# Single substitutions in a nanobody against a RidA/YER057c/UK114 family protein

Target, a RidA/YER057c/UK114 family protein: MNIQRMQTNDRLSGAVSFGELVFLSGQVPTNRSLDVAGQTIEVLAKIDSLLAEAGSDRNRLLSAQIWLKNIEQDFAAMNQEWINWLPQDCAPARATVEARLASGDVLVEIMVIAARAS

Starting nanobody, numbered sequentially along the chain: EVQLVESGGGLVQPGGSLTLSCAASGFTGIPPMMAWYRQAPGKKRELVAYISSSGYTNYMKSVKGRFTISRDNAKNSVYLQMNSLRAEDTAVYYCAALAFGIKYYYWGQGTLVTVSS

The predicted pose of the binder on its target:
């Protein structure tokens, strides 16, 4: 069973596949002046791109970890865009927690594990 | 090919109104975000407002309460109703869209709005 790495730099790979599993690195927004809903939309678009590159898609999510800088303030708006993005009956196992993120202007980070398409 | 075509720009007096329109074509599905940006002479391009495919909207502080963004998902069109226009709103206004699976925004050519007495 081969390990394949995609979008690799000195510190991390954007995606790693092992057998039928795909692991994405935590994705953060590019335009960090957006509110949490806008940042979430950008993060989900990046996740779509990485999943497609790894031979997967949002119908095949297994697990998601969501970190919010301000969970009490931002949970509802993030969750609205997450639900809008998810296909019918394809919700993964999910944890959502508050955390101090790597940059003060990052409001949301999302990391997913998915199954490869067969 | 993806195209964004803006219309509705023009000259208007302070306190006036304009409606900008942007027709999007060539997308697979409904873009999750459509937005209006503007760039005044000598300034950086800045976000004015965006609207998500779920209907969530957000506005920059200086336009909140005066501008309204809306979209028609059946036509893949986004609109910006601009009321109570001020000289500081003078800029080239750009339509932008983000598609899922794409890491970058698509941009229109821009439409000029001039607010002058």
């Amino acid at each position: 069973m081969n390990i394949q790495r995609m979008q690799t730099n000195d510190r991390l790979s954007g995606a790693v596949s092992f057998g039928e599993l795909v692991f994405l690195s935590g994705q953060v927004p590019t335009n960090r002046s957006l509110d949490v809903a806008g940042q979430t939309i950008e993060v989900l678009a990046k996740i779509d791109s990485l999943l497609a590159e790894a031979g997967s898609d949002r119908n095949r999510l297994l697990s998601a970890q969501i970190w919010l800088k301000n969970i009490e303030q931002d949970f509802a708006a993030m969750n609205q865009e997450w639900i809008n993005w998810l296909p019918q009956d394809c919700a993964p196992a999910r944890a959502t927690v508050e955390a101090r993120l790597a940059s003060g202007d990052v409001l949301v980070e999302i990391m997913v594990i998915a199954a490869r398409a067969s | 090919e993806v195209q964004l075509v803006e219309s509705g720009g023009g000259l208007v007096q302070p306190g006036g109104s304009l409606t900008l329109s942007c027709a999007a074509s060539g997308f697979t599905g409904i873009p999750p975000m459509m937005a209006w940006y503007r760039q005044a002479p000598g300034k950086k391009r800045e976000l004015v407002a965006y609207i998500s495919s779920s209907g969530y909207t957000n506005y920059m502080k200086s336009v909140k309460g005066r501008f309204t963004i809306s979209r028609d998902n059946a036509k893949n069109s986004v609109y910006l109703q601009m009321n109570s226009l001020r000289a500081e709103d003078t800029a080239v206004y750009y339509c932008a869209a983000l598609a899922f699976g794409i890491k970058y925004y698509y941009w229109g050519q821009g439409t000029l709005v001039t607010v002058s007495s």

None of these binders was made or assayed, and all structures and binding effects are computed predictions.

## 1. K103→I

In simulations of the complex, the CDR3 variant K103→I bound more favorably than the starting design. The lysine had hydrogen-bonded to target Q7, whereas the isoleucine packed against target K46. A hydrophobic side chain probably suited the aliphatic stem of K46 and avoided placing like charges close together. The substitution was carried forward.

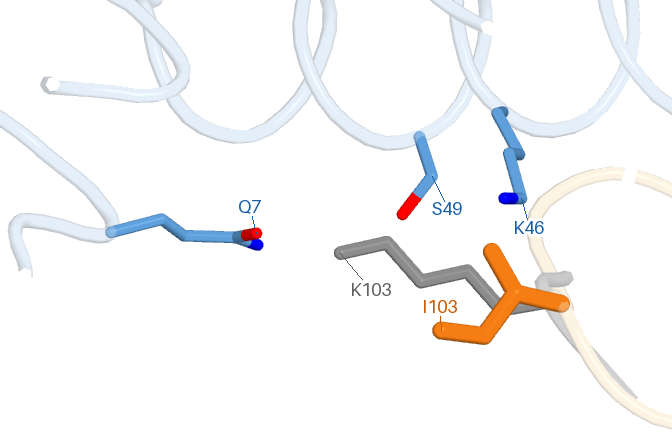
Binder K103→I, with the old side chain in gray, the new one in orange, and target Q7, K46 and S49 in blue. Throughout, dashed lines are the polar contacts of just the one model drawn; the text goes by what most predictions agree on, which may be fewer bonds.

## 2. G101→N

Against the best design so far, G101→N in CDR3 was predicted to give a poorer binder. The glycine had only grazed target S49, and the asparagine variant formed a backbone hydrogen bond with that residue. In CDR2, however, binder S52 and S54 lost their hydrogen bonds to target E81, and S53 lost its bond to target N84. These losses apparently outweighed the local gain, and G101 was retained.

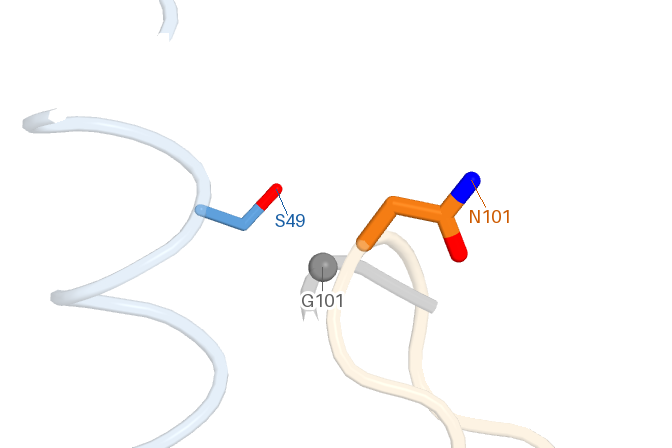
Binder G101→N beside target S49, with the earlier binder superimposed on the new pose.

## 3. Y56→R

Predicted engagement of the target by the CDR2 variant Y56→R waned sharply. The tyrosine had hydrogen-bonded to target D35 and rested against D35 and A37. Arginine contacted target A37 and A77 but left D35, and the bonds from binder S52 and S54 to target E81 and from S53 to target N84 disappeared. Despite the acidic surroundings, a flexible cation seemed a poor replacement for the phenolic ring. Y56 was kept.

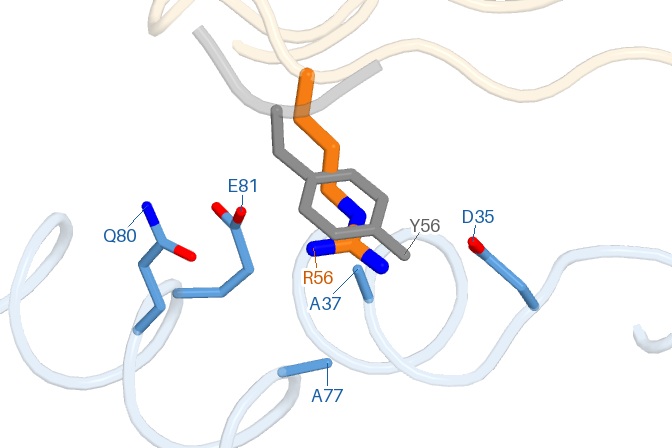
Binder Y56→R with target D35, A37, A77, Q80 and E81.

## 4. G101→D

For G101→D, the computed call was much worse than the best design so far. Like glycine, aspartate made only marginal contact with target S49. Binder M33 gained contact with target L34, but the CDR2 serines lost the same hydrogen bonds as with G101→N. Both results suggested that CDR3 needed the small size or backbone freedom of glycine, which stayed. The contacts did not explain why aspartate cost more.

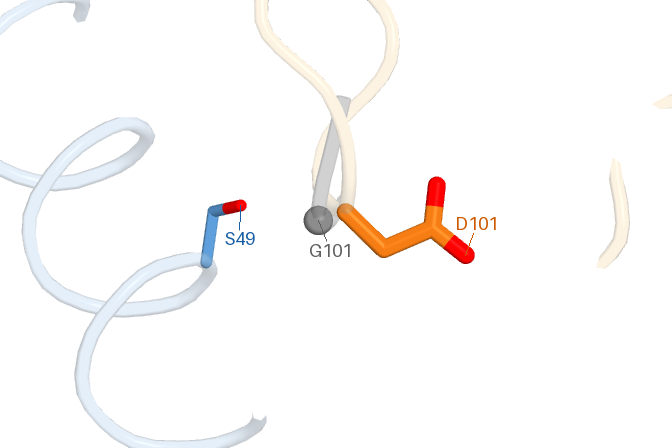
Binder G101→D beside target S49.

## 5. Y50→K

Applied to the best design so far, Y50→K in CDR2 strongly disfavored predicted binding. The tyrosine had covered target L34, D35 and G38 while hydrogen-bonding to D35 and the G38 backbone. The lysine variant could not be placed reliably on the target, so its contacts were unknown. A slender, charged chain presumably could not reproduce the tyrosine's fit, and the candidate was dropped.

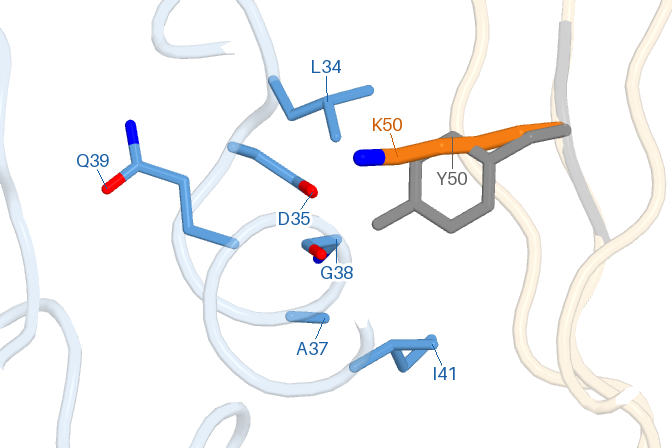
Binder Y50→K superimposed on the earlier design's pose, with target L34, D35, A37, G38, Q39 and I41.

## 6. Y56→F

With Y56→F in the binder, affinity for the target was expected to fall. Lacking the hydroxyl, the ring lost its hydrogen bond and packing with target D35 and lay against A37, A77, Q80 and E81. Binder S54 also lost contact with target N84. New packing of binder F100 against target L44 and A45, and a backbone hydrogen bond from binder G101 to target D48, did not compensate. The link to D35 therefore appeared valuable, and tyrosine was retained.

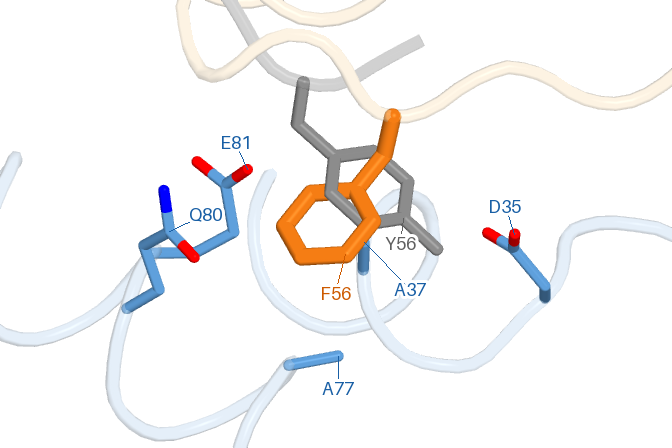
Binder Y56→F with target D35, A37, A77, Q80 and E81.

## 7. L98→H

In the modelled complex, the CDR3 variant L98→H bound far less favorably than the best design so far. Leucine had sat against the target helix at I41, E42 and A45, whereas histidine hydrogen-bonded to target S49 in a shifted pose. Binder M33 lost its packing with target G38, as did binder Y50 and N58 with target D35. The polar ring may have fitted this largely nonpolar patch poorly and displaced the binder. L98 was kept.

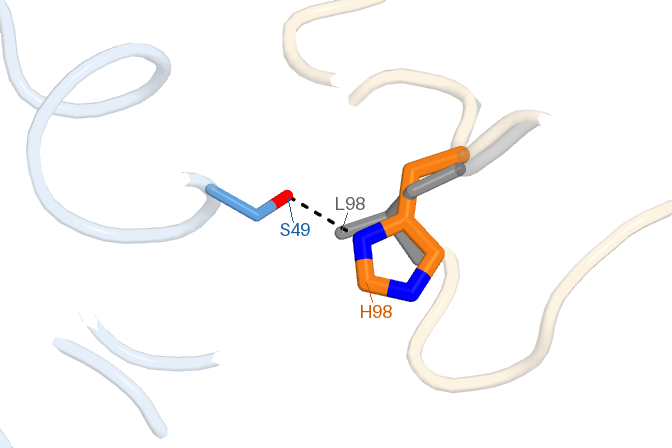
Binder L98→H and target S49, with the earlier binder superimposed on the new pose.

## 8. Y50→F

Relative to the best design so far, Y50→F was predicted to leave a much poorer binder. Phenylalanine preserved the packing against target L34, D35 and G38 and added A37, while binder M33 reached target L34. The hydrogen bonds to target D35 and the G38 backbone were gone, however. Because the ring contacts survived, the penalty most likely reflected the missing hydroxyl. Y50 remained.

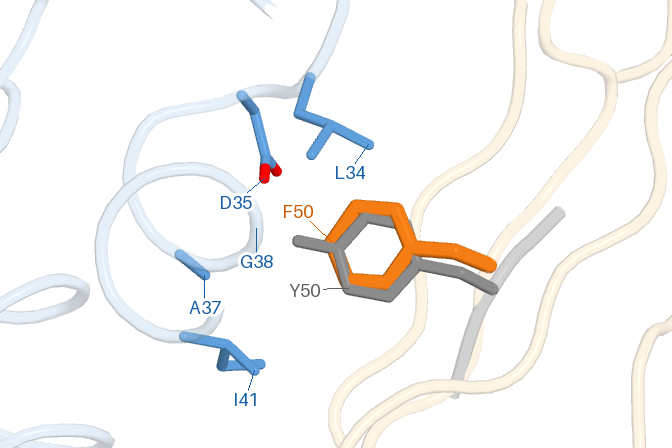
Binder Y50→F with target L34, D35, A37, G38 and I41.

## 9. F100→Y

Computed engagement of the target by the CDR3 variant F100→Y intensified. Although well packed in the starting design, the phenylalanine only brushed target D48 and R58 in the best design so far. Tyrosine settled against target L44, A45 and W85. Binder G101 gained a backbone-to-backbone hydrogen bond with target A45, which binder L98 no longer touched, and binder S54 gained packing with target Q80. No hydrogen bond was seen for the new hydroxyl, so better seating of the ring on this hydrophobic patch was the likelier cause. F100→Y was carried forward with K103→I.

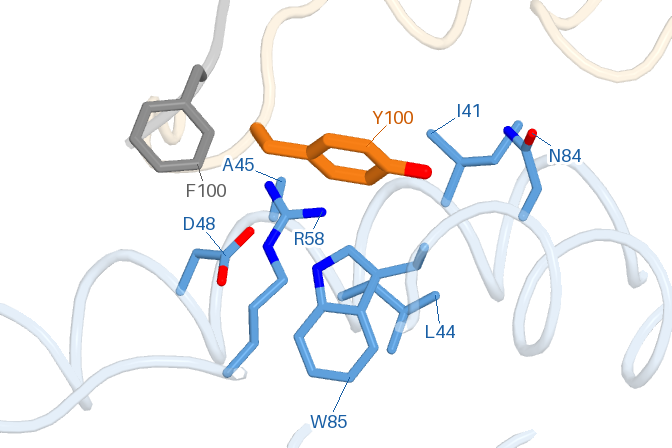
Binder F100→Y with target I41, L44, A45, D48, R58, N84 and W85.

## 10. S52→R

The prediction for S52→R in CDR2 was much weaker binding. Arginine replaced the serine's hydrogen bond to target E81 with a salt bridge and packed against target A37 and I41. Its binder neighbors S53 and S54 lost their bonds to target N84 and Q80, respectively, and binder M33 exchanged target G38 for L34. The long side chain probably crowded a closely fitted loop, and it was not adopted.

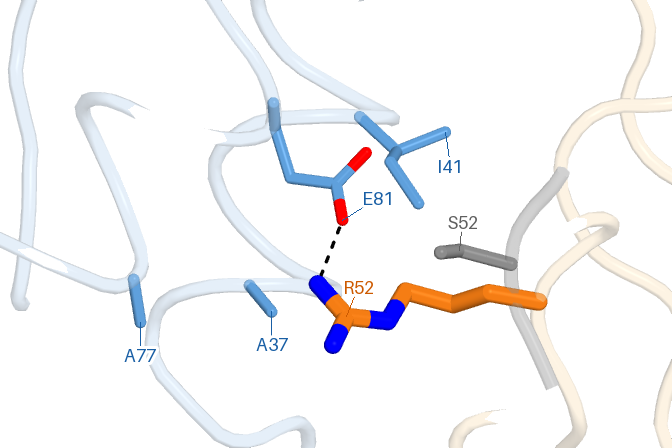
Binder S52→R with target A37, I41, A77 and E81.

## 11. Y56→R

Introduced into the best design so far, which now carried Y100, Y56→R disfavored modelled binding. Arginine formed a salt bridge with target D35 in place of the tyrosine's hydrogen bond and kept contact with A37, but gave up packing on D35 and A77. Binder L98 regained target A45, while binder S52, S53 and S54 lost their bonds to target E81, N84 and Q80, respectively. Charge pairing apparently could not offset these losses, so Y56 stayed.

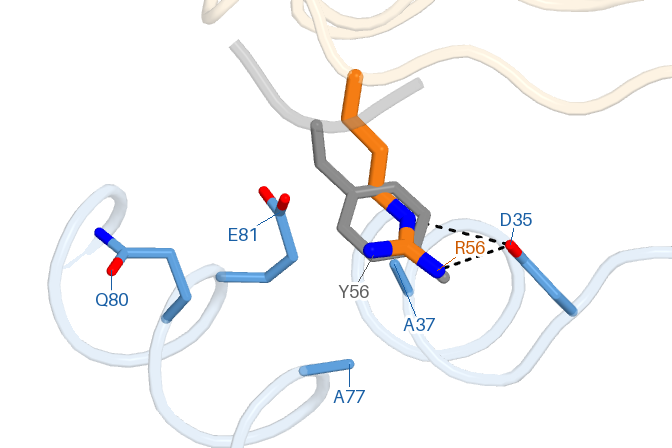
Binder Y56→R among target D35, A37, A77, Q80 and E81.

## 12. Y105→N

With Y105→N in CDR3, affinity was expected to fall steeply. The tyrosine had both packed against and hydrogen-bonded to target E42. No dependable bound arrangement emerged for the variant. Asparagine can also donate hydrogen bonds, but it plausibly lacked the reach and flat surface needed at this glutamate. The candidate was set aside.

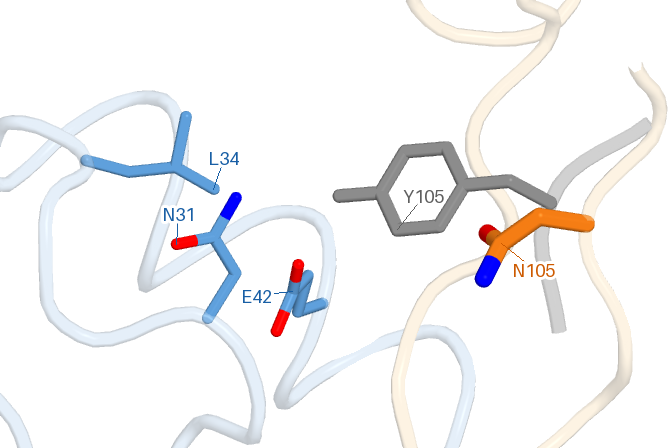
Binder Y105→N superimposed on the earlier design's pose, with target N31, L34 and E42.

## 13. L98→G

In simulations, the L98→G variant bound far less favorably than the best design so far. Leucine had been in contact with target I41 and E42, and without it the binder's position on the target was uncertain. Removing the side chain may have left a cavity or loosened CDR3. Together with L98→H, this suggested a need for nonpolar bulk, and leucine was retained.

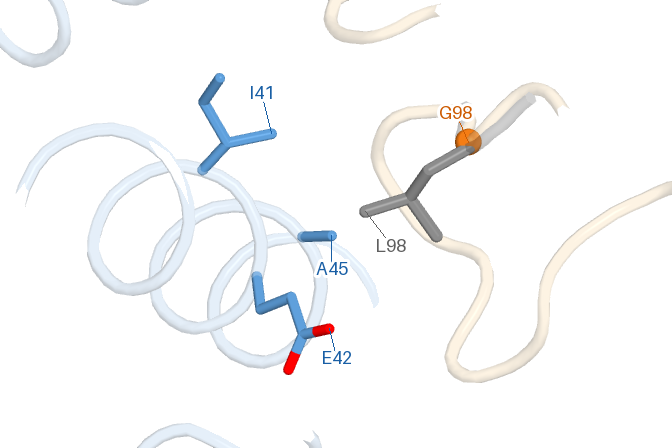
Binder L98→G with target I41, E42 and A45.

## 14. P32→V

Against the best design so far, P32→V in CDR1 was predicted to yield a better binder. Valine packed against target I41, as proline had. Binder Y56 gained packing with target Q80 as binder S54 lost it, and binder L98 lost contact with target I41 and E42. These contacts did not readily explain the gain, although lifting proline's backbone constraint may have helped the loop settle. The substitution was carried forward.

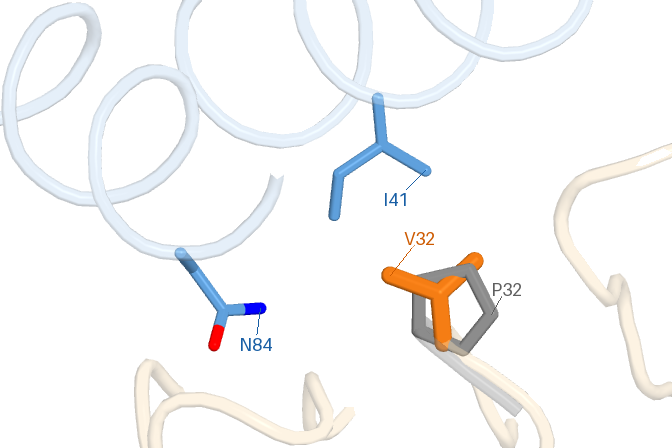
Binder P32→V with target I41 and N84.

## 15. Y56→R

Predicted engagement of the target waned when Y56→R was added to the design carrying V32. Arginine now formed a salt bridge with target E81 and still touched A37, but lost the tyrosine's hydrogen bond to D35 and its packing with D35, A77 and Q80. Binder L98 recovered target E42, while the CDR2 serines lost the same bonds as in candidate 11. Arginine thus seemed to unsettle this loop with or without an acidic partner, and tyrosine was kept.

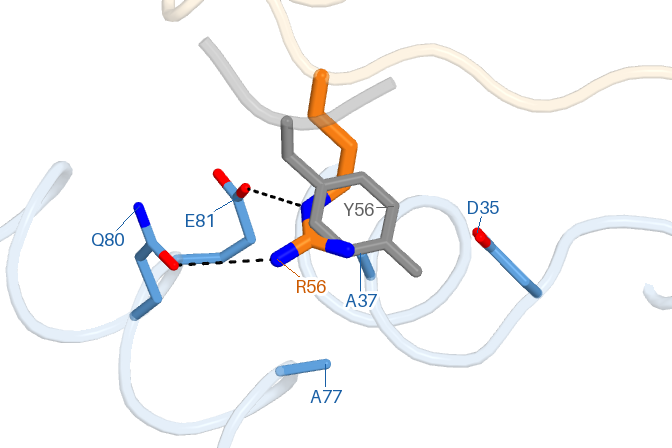
Binder Y56→R alongside target D35, A37, A77, Q80 and E81.

## 16. M33→L

For M33→L in CDR1, the computed call was worse than the best design so far. Methionine had spanned target G38 and I41, whereas leucine reached only I41. Binder S52, S53 and S54 lost their bonds to target E81, N84 and Q80. Hydrogen bonds from binder S54 to target N84 and between the backbones of binder G101 and target A45 did not compensate, nor did packing of binder L98 on target E42. The unbranched methionine probably fitted better over the helix at G38, and it was retained.

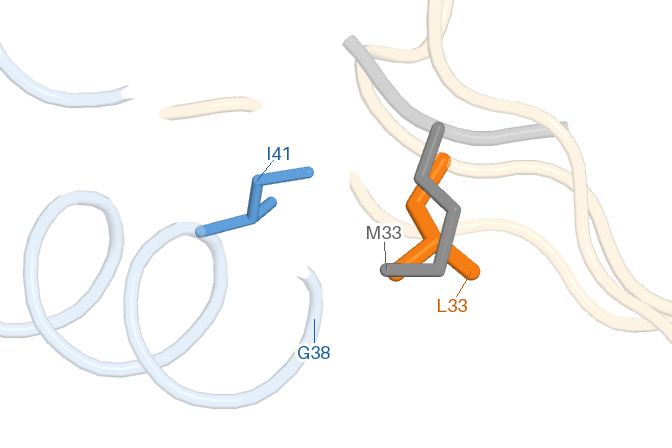
Binder M33→L with target G38 and I41.

## Final design and preferences of the target

The best design overall combined P32→V, F100→Y and K103→I. It was predicted to bind far better than the starting nanobody, with a confidently modelled interface.

Final sequence: EVQLVESGGGLVQPGGSLTLSCAASGFTGIPVMMAWYRQAPGKKRELVAYISSSGYTNYMKSVKGRFTISRDNAKNSVYLQMNSLRAEDTAVYYCAALAYGIIYYYWGQGTLVTVSS

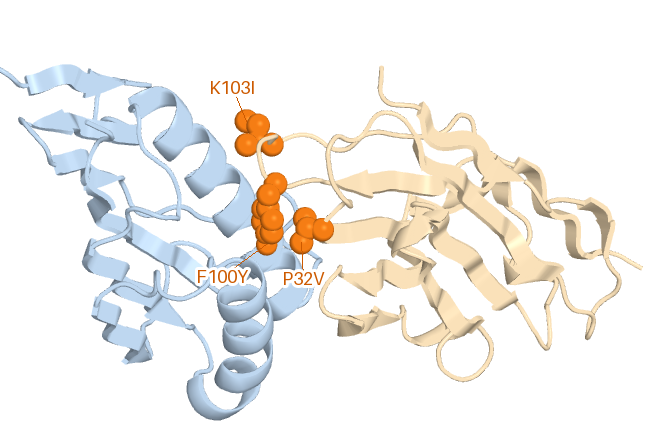
The final complex, with the target in pale blue, the binder in pale orange and the side chains that differ from the start as orange spheres.

The predictions favored tyrosines at binder positions 50, 56 and 105, combining ring packing with hydrogen bonds to target D35, the G38 backbone and E42. Small polar serines at binder positions 52 to 54 bonded to target Q80, E81 and N84. Binder Y37 and N58 added bonds to target N31 and D35 but were not varied.

Along the target helix, the models preferred hydrophobic binder residues: V32 and M33 at target I41, Y100 at target L44, A45 and nearby W85, and I103 at target K46. They also favored glycine at binder position 101 and leucine at 98, although L98 made no direct contact in the final complex.

The predictions disfavored removing the hydroxyl of binder Y50 or Y56, shrinking L98 or Y105, placing histidine at 98 or branched leucine at 33, and adding a polar side chain at 101. Long cationic residues at positions 50, 52 and 56 fared poorly despite the acidic surface, even when they formed salt bridges. Every candidate seen to lose hydrogen bonds from the CDR2 serines was predicted to bind less well.